Interviewer: What surface does this antibody Fv cover on its target, the Bacteroides 2-amino-4-hydroxy-6-hydroxymethyldihydropteridine pyrophosphokinase?

Designer: It spans a helix, neighbouring strands and several loops, mixing hydrophobic and charged side chains. Every structure here, and every gain, loss or neutral effect, is a computational estimate, not a measurement.

Interviewer: Numbering runs sequentially along each chain, without an antibody scheme. The target is: MQNNAKEYNTFPKPLSKMKTCIICIGSNHNPSSNITKAVETLSTLFPDILWGETVVTPAEGVSVPVPDYHNRAAVFTTSMGISELKHRFKEIEKACGRGSDSKSTGIVPLDIDLLQYDGEILKPRDMQMGYVRKALEDIILPNQ

The starting Fv is: VH: DVQLQESGPGLVKPSQSLSLTCTVTGYSIKRGAQSNWIRQFPGNELEWMGYINNEGITYYNPSLKSRISITRDTSKNQFFLQLNPVTTEDTATYYCARLGFGDRSFAYWGQGTLVTVSA VL: DIKMTQSPSLMSASPGEKVTMTCSASSSVDNVYWYQQKPRSSPKPWIYLTSNLASGVPARFSGSGSGTSYSLTISSMEAEDAATYYCQQTYLATITFGAGTKLEIK

How does heavy-chain E55→A fare? The glutamate touches the target's W51 and forms a salt bridge with its R72.

Designer: It is predicted to improve binding and becomes the current lead. Alanine keeps only the W51 contact, while heavy-chain L99 reaches the target's P47. Perhaps the bridge does not repay the cost of stripping water from the carboxylate.

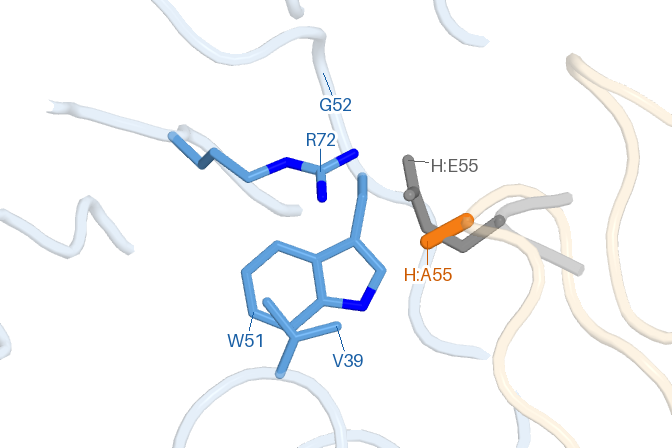
Heavy-chain E55→A near the target's W51 and R72, with the old side chain gray, the new one orange and target residues blue. Only one of the repeated predictions is pictured each time, with dashes for its possible hydrogen bonds; a bond that most other predictions lack is treated as absent in the text.

Interviewer: What about heavy-chain R31→S + N53→A? R31 bridges to the target's D138 and touches I140; N53 hydrogen-bonds to the target's S43.

Designer: That design is a poorer predicted binder. Serine retains only I140, and alanine has no lasting partner. Either loss of polar contacts could be responsible.

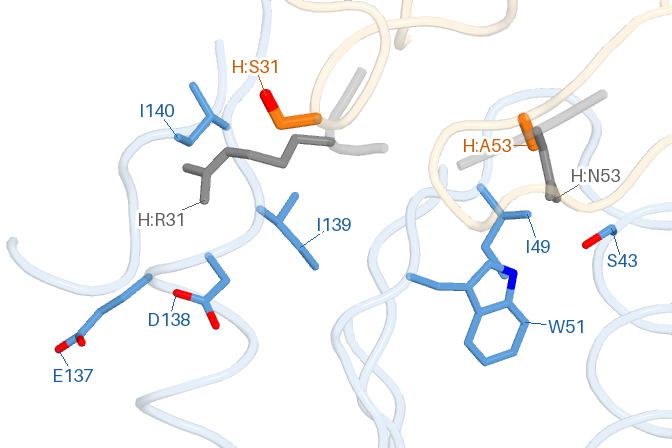
Heavy-chain R31→S + N53→A with the target's S43, D138 and I140.

Interviewer: And heavy-chain Y59→F, where tyrosine grazes the target's T44?

Designer: This is expected to be a stronger binder, so it is carried forward. Phenylalanine rests against the target's S43 and T44, and light-chain A93 gains a backbone hydrogen bond to T44. Dropping the hydroxyl may let the ring settle against the helix.

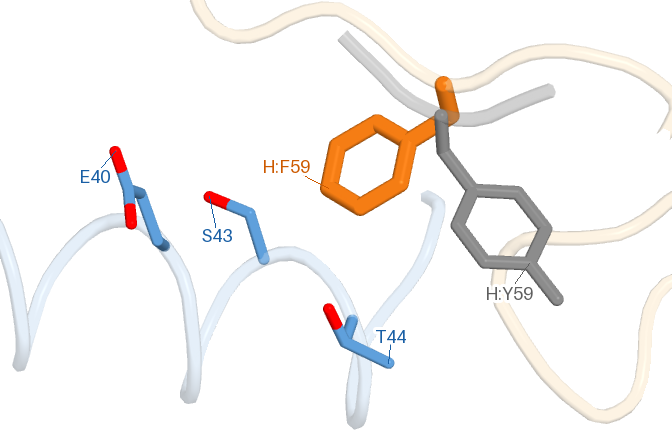
Heavy-chain Y59→F beside the target's E40, S43 and T44.

Interviewer: Heavy-chain I57 lies against the target's V39 and E40. What does I57→L do?

Designer: Predicted binding is about the same, and the current lead stays. Leucine makes the same contacts, so the branching seems unimportant.

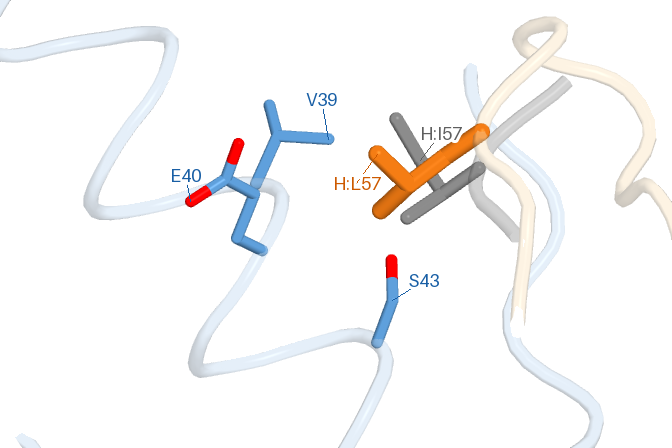
Heavy-chain I57→L beside the target's V39 and E40.

Interviewer: What if heavy-chain A55→E restores glutamate where alanine touches the target's W51?

Designer: It is predicted to impair binding severely. The bridge to the target's R72 returns, but heavy-chain K30 loses its bridge to the target's E53, and heavy-chain N53 its bond to S43. Glutamate apparently unsettles its neighbours, possibly through repulsion from E53.

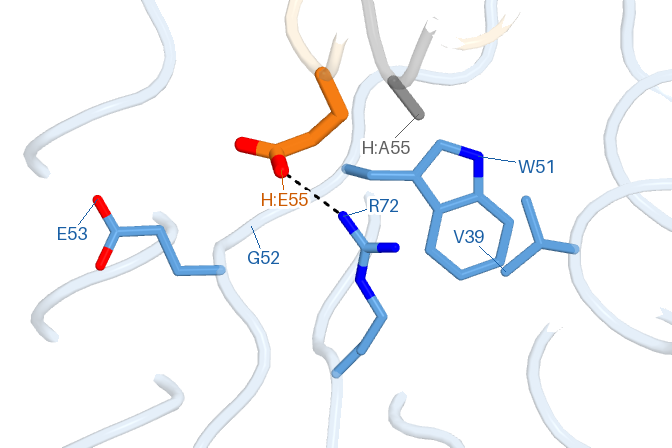
Heavy-chain A55→E with the target's W51, E53 and R72.

Interviewer: How about heavy-chain F59→Y + F101→T? F59 contacts the target's S43 and T44, while F101 nestles among its T20, D48, L50, V75, F76, T77 and L141.

Designer: The pair is predicted to be harmful. Tyrosine keeps only T44. Threonine hydrogen-bonds to the target's D48 backbone and touches L50 and P142, but no longer reaches the strands. Lost hydrophobic burial probably matters, though the change at 59 also undoes an earlier gain.

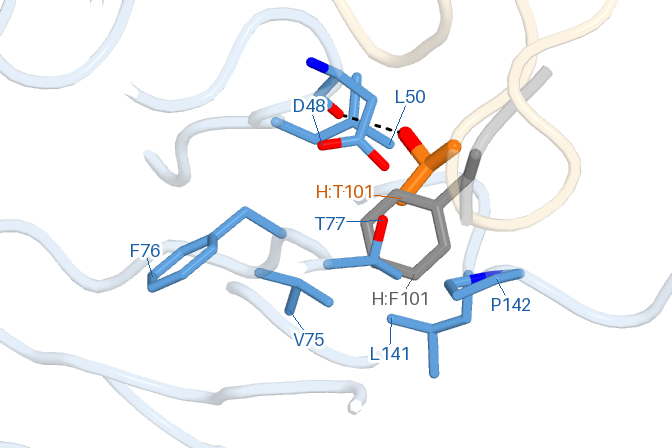
Heavy-chain F101→T among the target's D48, L50, V75, F76, T77, L141 and P142.

Interviewer: And heavy-chain A33→P + light-chain T90→I? The old residues only brush the target's L50 and P47, respectively.

Designer: This is a better predicted binder and becomes the current lead. Proline meets the target's P142, isoleucine meets P47, and light-chain L92 gains contact with the target's T44 and L45. Closer nonpolar contact is a plausible reason, but neither change can be credited alone.

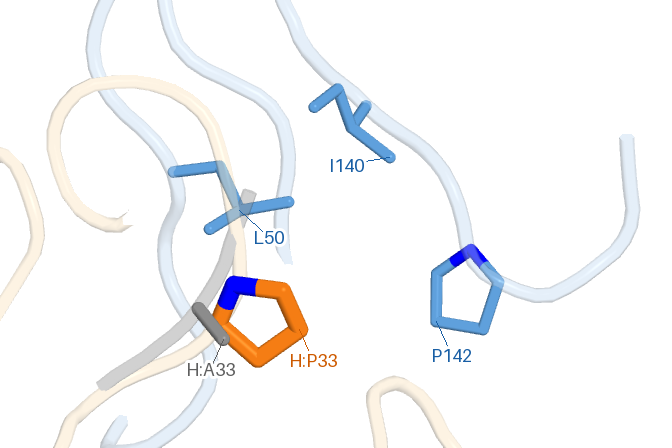
Heavy-chain A33→P near the target's L50, I140 and P142.

Interviewer: What happens with heavy-chain N54→W + light-chain N52→F? N54 touches the target's L50 and W51 and hydrogen-bonds to the W51 backbone; N52 has no consistent partner.

Designer: We expect a much weaker binder. Tryptophan lies along the target's W51, G52 and E53 without that hydrogen bond, and phenylalanine reaches its L15. Heavy-chain K30 also loses its salt bridge. The added bulk may displace useful polar contacts.

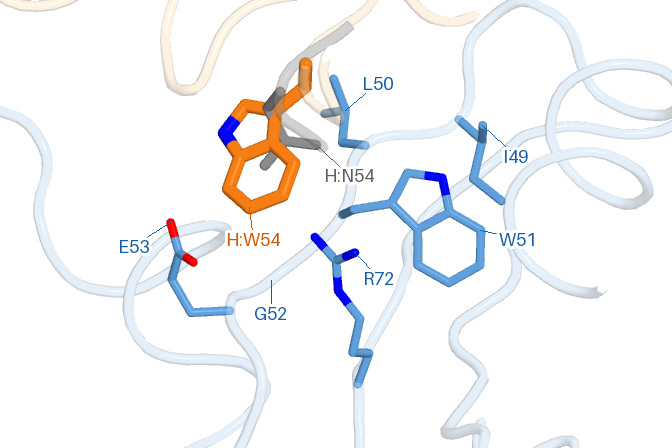
Heavy-chain N54→W near the target's L50, W51, G52 and E53.

Interviewer: Does heavy-chain I57→L behave differently in the current lead, where isoleucine still contacts the target's V39 and E40?

Designer: It is predicted to be harmless, but is not kept. Leucine again covers both. Light-chain D30 loses its hydrogen bond to the target's S79, which suggests that bond contributes little.

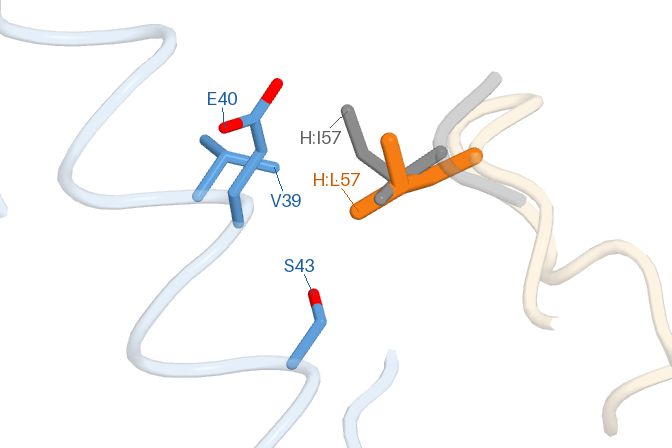
Heavy-chain I57→L with the target's V39, E40 and S43.

Interviewer: Consider heavy-chain R31→F + F59→R. R31 touches the target's D138 and I140, bonding backbone to backbone with I140; F59 covers the target's S43 and T44.

Designer: Predicted binding hardly moves, so the current lead stands. F31 touches the target's E53 and D138 and preserves the backbone bond, while R59 hydrogen-bonds to T44. Both sites may be tolerant, or the effects may cancel.

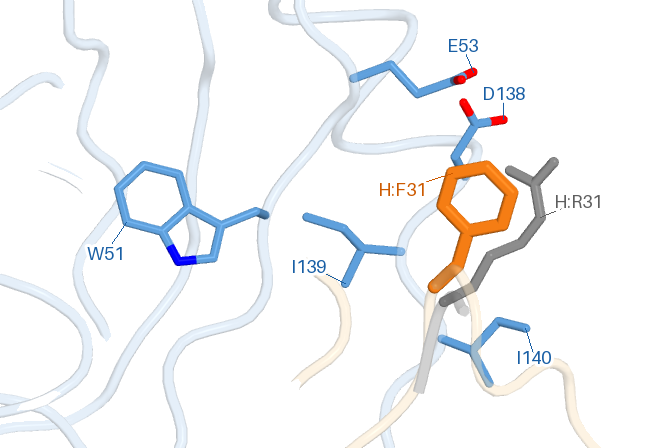
Heavy-chain R31→F near the target's E53, D138 and I140.

Interviewer: And heavy-chain K30→R + Y51→E? The lysine pairs with the target's E53, and the tyrosine skims its S43 and P47.

Designer: The pair is predicted to be neutral and is set aside. Arginine maintains the salt bridge and glutamate only grazes P47, so little seems to be traded.

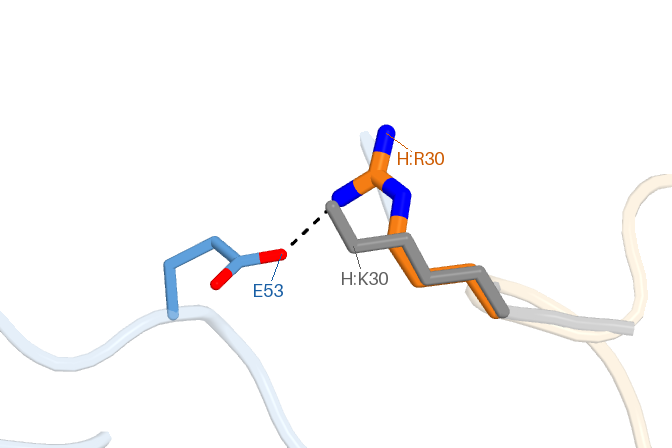
Heavy-chain K30→R beside the target's E53.

Interviewer: What of heavy-chain Y51→I, replacing that same lightly engaged tyrosine?

Designer: It makes no real difference to predicted binding and is not adopted. Isoleucine also just brushes the target's P47, suggesting a peripheral position. Heavy-chain Q34 gains contacts with the target's D48 and I49, to no evident benefit.

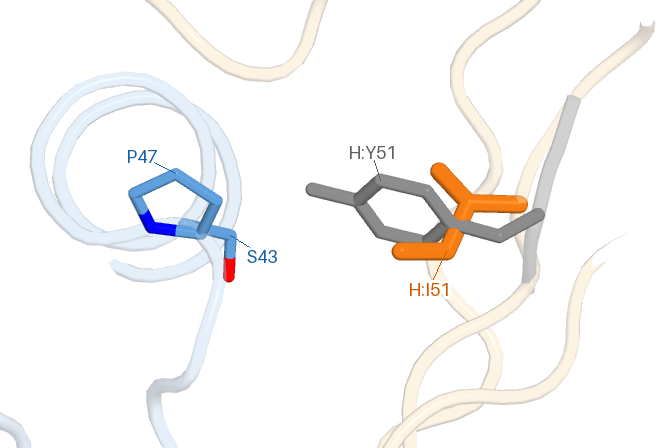
Heavy-chain Y51→I near the target's S43 and P47.

Interviewer: How does heavy-chain G32→N + N54→W do? Glycine sits lightly against the target's L50 and I140; N54 contacts its L50 and W51, including the backbone bond.

Designer: It is a far poorer predicted binder. N32 grazes L50, and tryptophan keeps the old contacts, hydrogen bond included. However, heavy-chain A55 loses the target's W51, and F59 loses T44. Both designs with W54 fare badly, hinting at crowding rather than simply a missing bond, though each carries a second change.

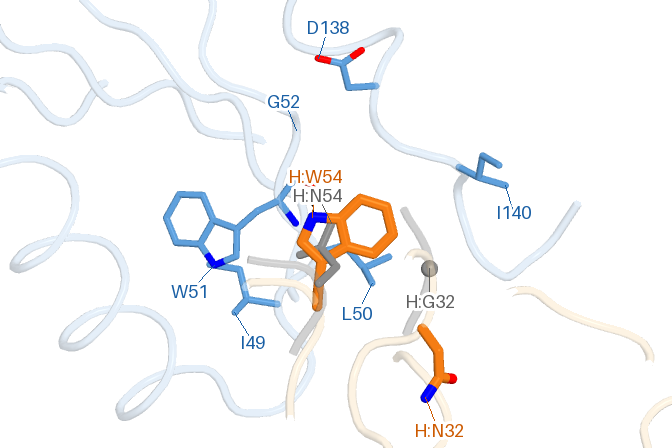
Heavy-chain G32→N + N54→W with the target's L50, W51 and I140.

Interviewer: Heavy-chain S28 makes slight contact with the target's I140. What about S28→G?

Designer: Predicted binding is essentially unchanged, and serine stays. Glycine has no persistent contact, but there was probably little to lose.

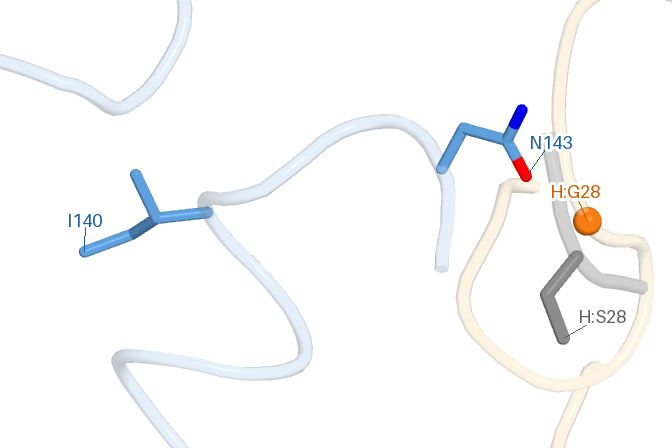
Heavy-chain S28→G near the target's I140 and N143.

Interviewer: And heavy-chain G102→L, where glycine's backbone hydrogen-bonds to the target's D48?

Designer: That is predicted to be neither helpful nor harmful, so it is not kept. Leucine gives up the bond and touches the target's P12 and P14, while heavy-chain F101 loses contact with T20. The gains may offset the losses.

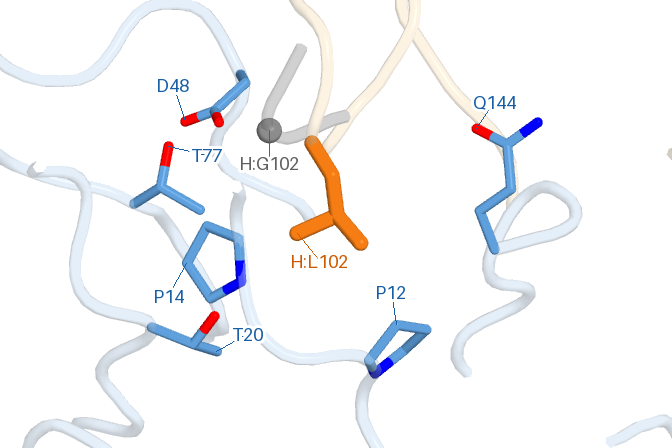
Heavy-chain G102→L with the target's P12, P14, T20 and D48.

Interviewer: Which design is best overall?

Designer: The one combining heavy-chain A33→P + E55→A + Y59→F with light-chain T90→I. It is expected to be a much stronger binder than the start, with a confidently modelled interface.

Its sequence is: VH: DVQLQESGPGLVKPSQSLSLTCTVTGYSIKRGPQSNWIRQFPGNELEWMGYINNAGITFYNPSLKSRISITRDTSKNQFFLQLNPVTTEDTATYYCARLGFGDRSFAYWGQGTLVTVSA VL: DIKMTQSPSLMSASPGEKVTMTCSASSSVDNVYWYQQKPRSSPKPWIYLTSNLASGVPARFSGSGSGTSYSLTISSMEAEDAATYYCQQIYLATITFGAGTKLEIK

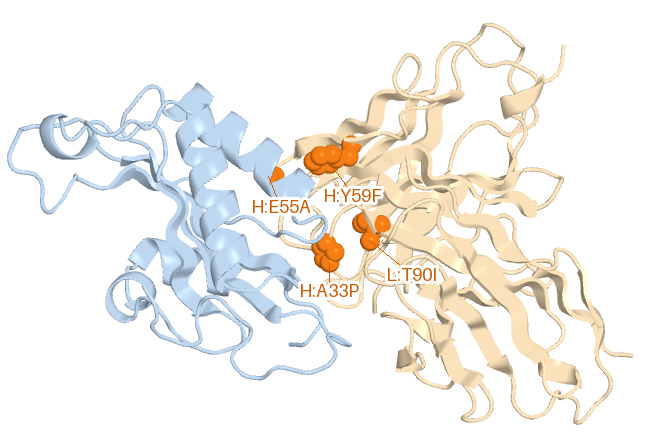
The final complex, with the target pale blue, the binder pale orange and side chains that differ from the start as orange spheres.

Interviewer: So what does this target want from a binder?

Designer: The predictions favor a hydrophobic core, with heavy-chain F101 against the target's strands, and heavy-chain P33 and light-chain I90 together meeting its P142 and P47. Along the helix, they favor isoleucine or leucine at heavy-chain 57 and phenylalanine over tyrosine at 59. Beside the target's W51, they favor small, uncharged heavy-chain residues, N54 and A55.

The best model also keeps polar links from heavy-chain K30, N53 and R104 to the target's E53, S43 and D48, respectively, though their individual worth is untested. Heavy-chain 28, 51 and 102 look tolerant. The clearest thing to avoid is glutamate at heavy-chain 55, despite its salt bridge. With less certainty, the predictions also discourage tryptophan at 54 and shrinking F101.